Biochemist: How does the starting design, an 88-residue minibinder, sit on its target, a polyhydroxyalkanoic acid system protein from the Bacteroidota/Chlorobiota group?

Target: MARIQQTIQTSKSALEMRLLIDTKVLTRPELAMLISEHHWEENVLHASGKLGNGTITVADQLVTVDIELSLFGSAAKGAIEQTLKEKIKMLDK

Starting binder: SEEEYEKAAAEFIRYLFNPDKNNEETYEKHYEKFVNFFKEFKKEHPEEVKEFYKNVKKVYEKEKAKGEKTGSYYALKLIHDVLKEVLN

Predicted starting complex, target first:
Amino acid sequence: MARIQQTIQTSKSALEMRLLIDTKVLTRPELAMLISEHHWEENVLHASGKLGNGTITVADQLVTVDIELSLFGSAAKGAIEQTLKEKIKMLDK
Amino acid sequence: SEEEYEKAAAEFIRYLFNPDKNNEETYEKHYEKFVNFFKEFKKEHPEEVKEFYKNVKKVYEKEKAKGEKTGSYYALKLIHDVLKEVLN
């Protein structure tokens, strides 16, 4: 099974990025079909679902993604990785 | 082939996560490719496809009830219709 590990530079504080993820990402209906469970532990978002299981860690000016892809998610690793990067960069605007 | 399978999986992800570009035309354009993709996946993982459909149906029906044909609506409709066909 494939794994995504990436670190993305941002211009937002940890608090700002966490609020953006909560309000603009986790509320989207297309994610609701893919995500079974998610919760924050401090600045670490834990998520599991159809594509895999993993974490998004927010820090000042930095987002770290660490996802173990399911068999389904592994078929599309490159697209998932690029999409995560693009969506996080869009939040930074 | 295996390359075509991976390309279809990538196209599925990009389609799903770029809903502002989705409409009736993009729905029709992608339908058969996604049916073929999920038929191949079902051969090895039939229970995962069944469980995915149950969740997609619930989310789709909630989005449909809003009454607006947005890009998110078309994305959910396509995936719902594709999985329904695959499981038929």
């Amino acid at each position: 099974m494939a794994r995504i590990q990436q670190t993305i530079q941002t211009s937002k504080s940890a608090l700002e990025m966490r609020l953006l993820i909560d309000t603009k990402v986790l509320t989207r209906p297309e994610l609701a079909m893919l995500i079974s469970e998610h919760h924050w532990e401090e600045n670490v978002l834990h998520a599991s679902g159809k594509l895999g299981n993993g974490t998004i860690t927010v820090a000042d000016q930095l987002v770290t993604v660490d996802i173990e892809l399911s068999l389904f998610g592994s078929a599309a690793k490159g697209a998932i990785e690029q999409t995560l990067k693009e969506k996080i960069k869009m939040l930074d605007k | 082939s295996e390359e075509e399978y991976e390309k279809a999986a990538a196209e599925f992800i990009r389609y799903l996560f770029n809903p502002d570009k989705n409409n009736e035309e993009t729905y029709e354009k992608h339908y058969e490719k996604f049916v073929n993709f999920f038929k191949e996946f079902k051969k090895e993982h039939p229970e995962e496809v069944k469980e995915f459909y149950k969740n997609v149906k619930k989310v789709y029906e909630k989005e449909k009830a809003k009454g607006e044909k947005t890009g998110s609506y078309y994305a959910l409709k396509l995936i719902h219709d594709v999985l329904k066909e695959v499981l038929n």

Structural biologist: The structures are computed, and each effect reflects a prediction model's assessment of the interface, with nothing measured. The binder's first helix lays Ile13, Leu16 and Phe17 against a leucine-rich target surface. Its second helix gathers phenylalanines around target Phe72, while the third and fourth surround target Met33. Each step edits the best design so far, the parent.

Biochemist: What happens with lysine in place of Leu16 and glutamine in place of Phe52?

Structural biologist: Predicted affinity is far lower. Both original residues touch target Met33 and Leu34, a greasy patch that probably suits polar replacements poorly. The variant cannot be placed reliably, so its contacts are unknown.

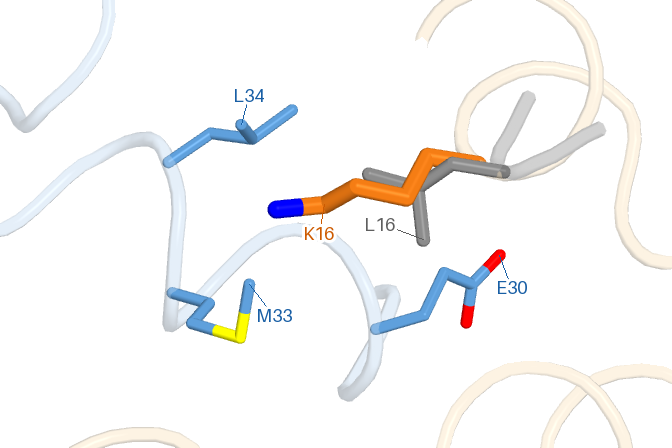
Lysine in place of Leu16 near target Glu30, Met33 and Leu34, with the old side chain gray, the new orange and target residues blue. Each close-up shows one of several predicted models, with close polar atoms joined by dashes; only those that persist from model to model count as bonds in the text.

Biochemist: And leucine in place of Arg14, with aspartate in place of Glu48?

Structural biologist: That pair is expected to hurt. In the parent, Arg14 forms a salt bridge with target Glu86, and Glu48 with target Lys50. Disturbing these may matter, but there is no dependable new structure to check.

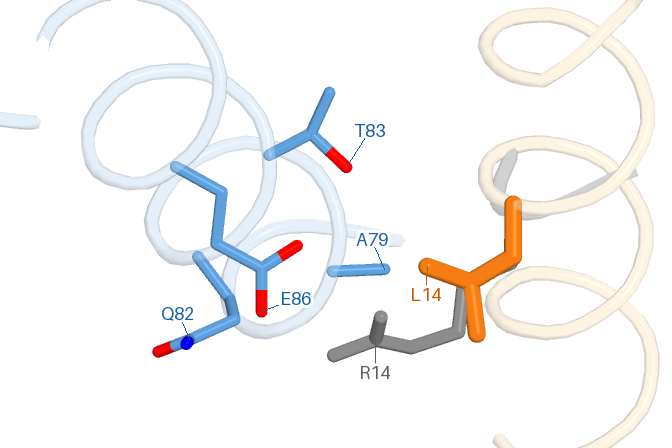
Leucine in place of Arg14, near target Gln82, Thr83 and Glu86.

Biochemist: What about histidine in place of Arg14, alone?

Structural biologist: Predicted affinity is about the same. The bridge to target Glu86 goes, while binder Asn18 gains a hydrogen bond to target Lys87, possibly compensating.

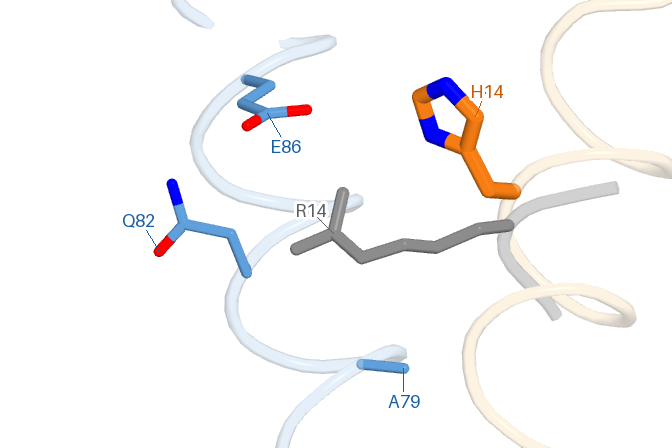
Histidine in place of Arg14, near target Gln82 and Glu86.

Biochemist: How does the design fare with tryptophan in place of Phe17 and isoleucine in place of Phe37?

Structural biologist: The pair leaves predicted affinity essentially level. Trp17 trades target Leu34 and Leu51 for Ile80 and Leu84, keeping its backbone hydrogen bond to Lys87, while Ile37 loses target Phe72. The edits may each be tolerated, or may offset one another.

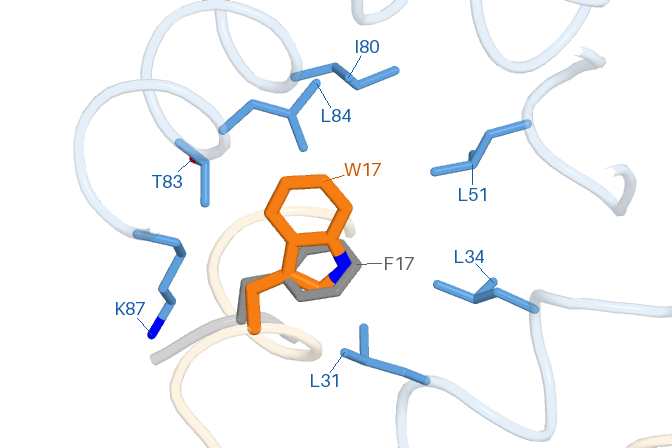
Tryptophan in place of Phe17, near target Leu31, Ile80, Leu84 and Lys87.

Biochemist: And lysine in place of Arg14?

Structural biologist: Again, little change in binding is predicted. Lysine keeps the charge but only grazes target Gln82, so the original salt bridge to target Glu86 looks dispensable. The starting design remains the parent.

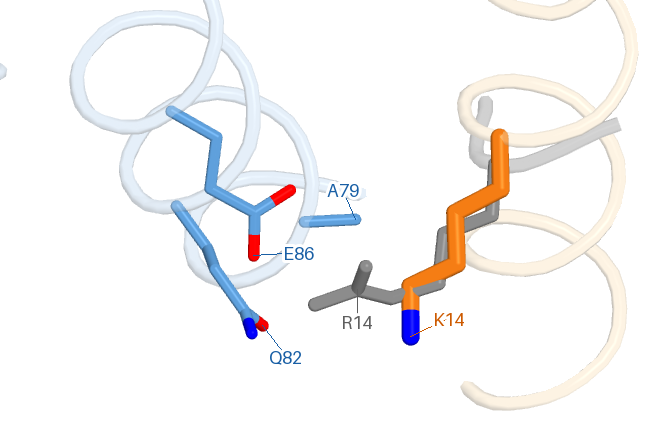
Lysine in place of Arg14, near target Gln82 and Glu86.

Biochemist: What about asparagine in place of Ala10 and methionine in place of Phe37?

Structural biologist: This step is predicted to strengthen binding greatly, and the variant becomes the parent. Ala10 hardly reaches the target, whereas Asn10 hydrogen-bonds to the backbone of target Ala75 and Ala79. An amide can find such partners even where side chains offer none. Flexible Met37 keeps contact with target Phe72. Neither edit can take the credit alone.

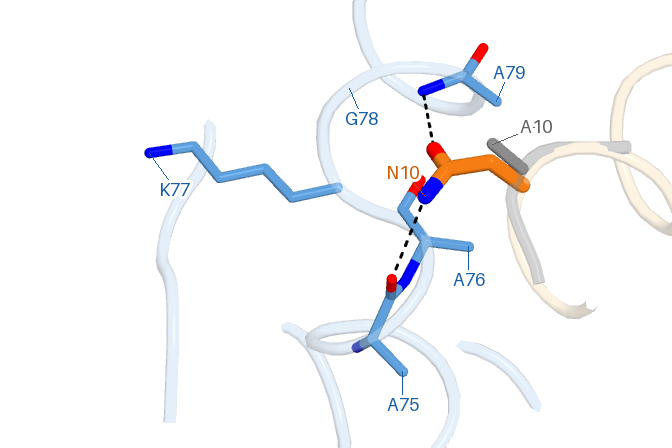
Asparagine in place of Ala10, near target Ala75, Ala76 and Ala79.

Biochemist: And isoleucine in place of both Phe17 and Met37?

Structural biologist: Predicted affinity is much lower. Ile17 retains target Thr83 and Lys87 but loses Glu30, Leu31 and Leu34, and Ile37 gives up target Phe72. The shorter, branched side chains apparently lack the reach.

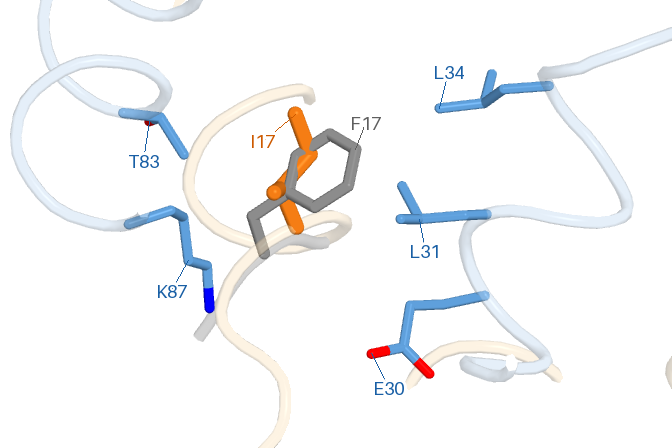
Isoleucine in place of Phe17, near target Leu31, Leu34 and Thr83.

Biochemist: What does valine in place of Asn18 do?

Structural biologist: It is predicted to weaken binding. This loop asparagine only brushes target Lys87, and valine makes no lasting contact. Binder Asn55 also loses a hydrogen bond to target Ala32 and its packing against target Met33, but the local contacts offer little explanation.

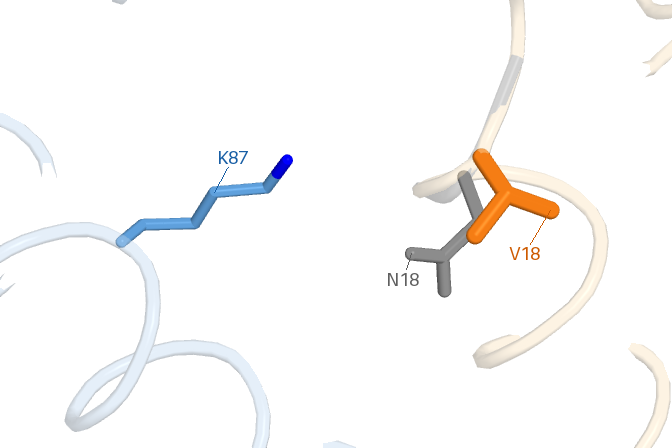
Valine in place of Asn18, near target Lys87.

Biochemist: How about phenylalanine in place of Ala9 and threonine in place of Phe12?

Structural biologist: Together they are expected to hurt badly. Ala9 lies against target Ala75 and Ala76, where a ring may not fit, and threonine cannot reproduce Phe12's aromatic contact with target Phe72. This is inference, as the variant's placement is uncertain.

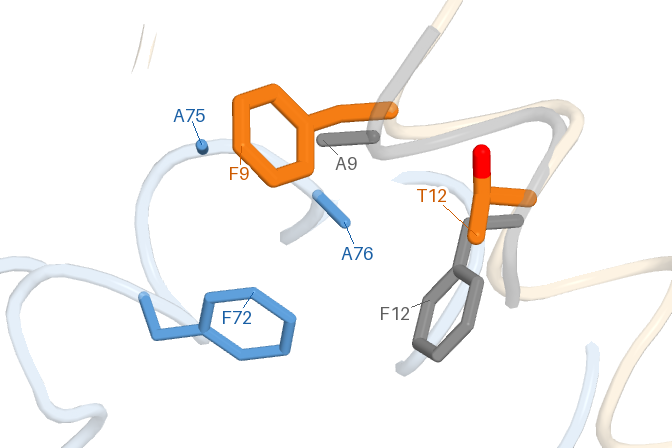
Phenylalanine in place of Ala9 and threonine in place of Phe12, near target Phe72, Ala75 and Ala76.

Biochemist: And lysine in place of Leu76?

Structural biologist: That single edit is predicted to weaken binding sharply. Leucine, on the fourth helix, covers target Pro29 and Met33; lysine keeps only Pro29, and binder Asn55 loses its hydrogen bonds to the target backbone. A charge seems poorly suited to this nonpolar spot.

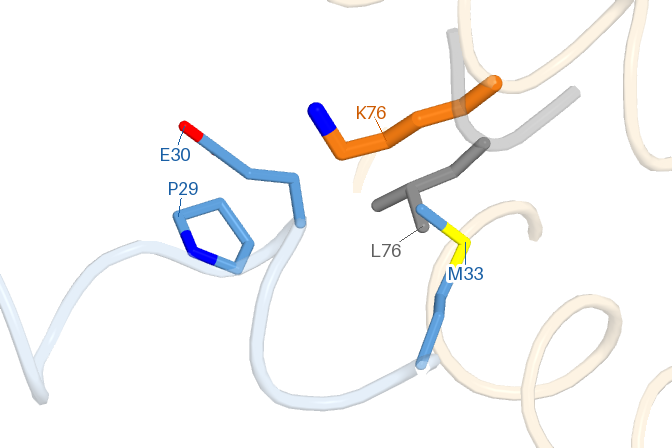
Lysine in place of Leu76, near target Pro29, Glu30 and Met33.

Biochemist: What about isoleucine in place of Phe38 and valine in place of Phe52?

Structural biologist: Predicted affinity is far lower. Ile38 no longer meets target Phe72, and Val52 keeps target Lys50 but loses Leu34. The smaller side chains probably leave gaps that the rings fill.

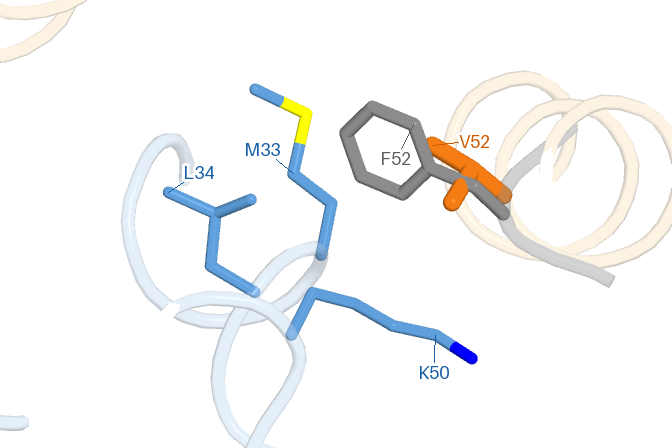
Valine in place of Phe52, near target Met33, Leu34 and Lys50.

Biochemist: And tryptophan in place of Phe52?

Structural biologist: It is expected to help, and is carried forward. Trp52 keeps target Leu34 and Lys50 and adds Met33 and Phe72. Its broader ring appears to span both hydrophobic patches from the third helix.

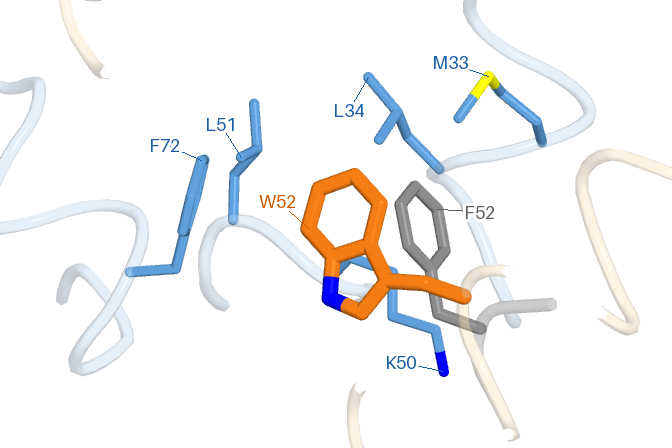
Tryptophan in place of Phe52, near target Met33, Leu34, Lys50 and Phe72.

Biochemist: What follows from alanine in place of Asn10 and leucine in place of Ile13?

Structural biologist: Much lower predicted affinity. Alanine cannot make asparagine's hydrogen bonds, and Leu13 holds target Leu51 and Ile80 but loses Ala79. That fits a useful role for Asn10 without isolating it.

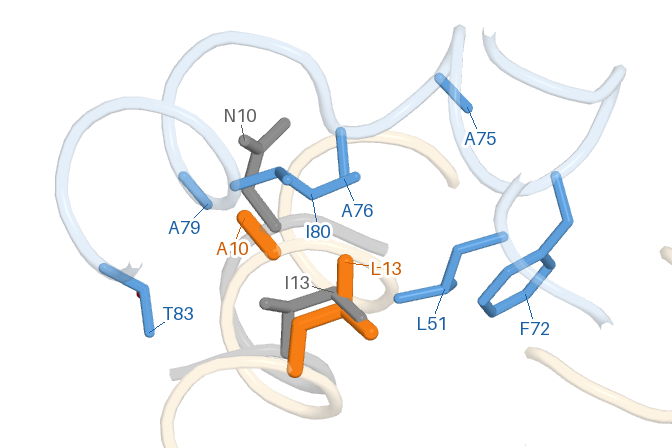
Leucine in place of Ile13 and alanine in place of Asn10, near target Leu51, Ala75, Ala79 and Ile80.

Biochemist: And tyrosine in place of Glu6, with valine in place of Trp52?

Structural biologist: This step is expected to hurt considerably. Tyr6 touches target Ala75 just as glutamate does, but Val52 sustains none of tryptophan's contacts, making it the likelier cause.

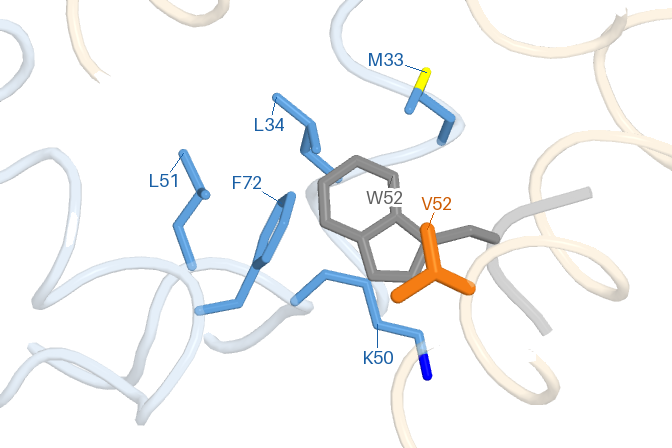
Valine in place of Trp52, near target Leu34, Lys50 and Phe72.

Biochemist: How about phenylalanine in place of both Leu16 and Trp52?

Structural biologist: The pair is predicted to weaken binding greatly. Phe52 loses target Phe72, although Phe16 adds target Met33. The contacts hardly explain so large a drop; crowding at position 16 is one possibility.

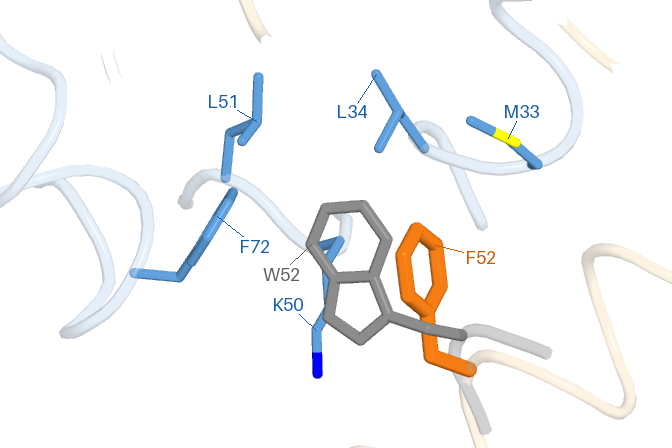
Phenylalanine in place of Trp52, near target Met33, Leu34 and Phe72.

Biochemist: And alanine in place of Val56, with valine in place of Ile79?

Structural biologist: Predicted affinity is higher, and both edits stay. The smaller residues still touch target Met33, which now meets binder Leu16 instead of Trp52, and binder Ser72 gains a hydrogen bond to target Arg28. The extra room may let Met33 settle better, though the edits' contributions cannot be separated.

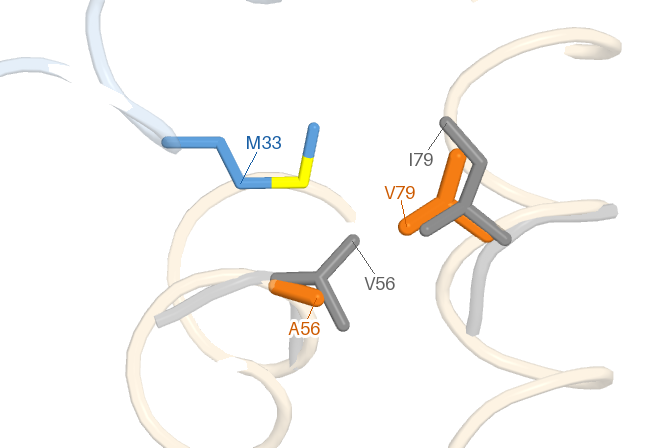
Alanine in place of Val56 and valine in place of Ile79, near target Met33.

Biochemist: Which design ranks highest overall?

Structural biologist: That one, carrying Asn10, Met37, Trp52, Ala56 and Val79. Its modelled interface is confident, and its predicted affinity is far higher than the starting design's.

Final binder: SEEEYEKAANEFIRYLFNPDKNNEETYEKHYEKFVNMFKEFKKEHPEEVKEWYKNAKKVYEKEKAKGEKTGSYYALKLVHDVLKEVLN

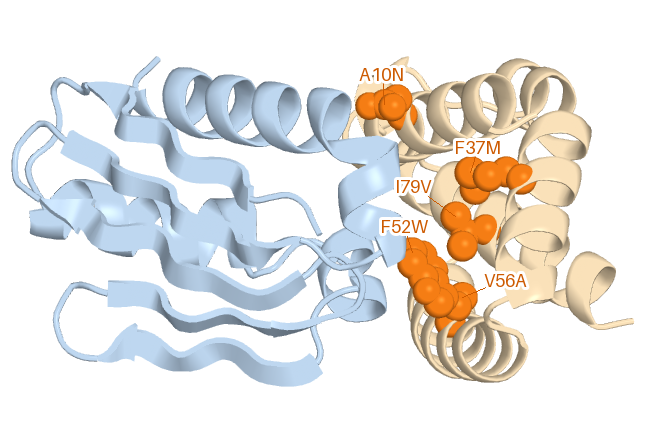
The final complex, with the target pale blue, the binder pale orange and side chains that differ from the start as orange spheres.

Biochemist: So what does this target want from a binder?

Structural biologist: The predictions favor fitted hydrophobic coverage. Binder Phe12, Met37, Phe38 and Phe41 surround target Phe72, and tryptophan at 52 links that patch to target Leu34. Target Met33 suits leucines at binder positions 16 and 76, with smaller nonpolar residues at 56 and 79. Along the first helix, the favored pattern is alanine at 9, a hydrogen-bonding amide at 10, isoleucine at 13 and an aromatic at 17, followed by asparagine at 18. The salt bridge from position 14 seems optional.

The predictions argue against lysine at 76 and valine at 18. On the less direct evidence of paired edits, they also disfavor charge at 16, bulk at 9, and small or polar replacements for the rings at 12, 17, 38 and 52.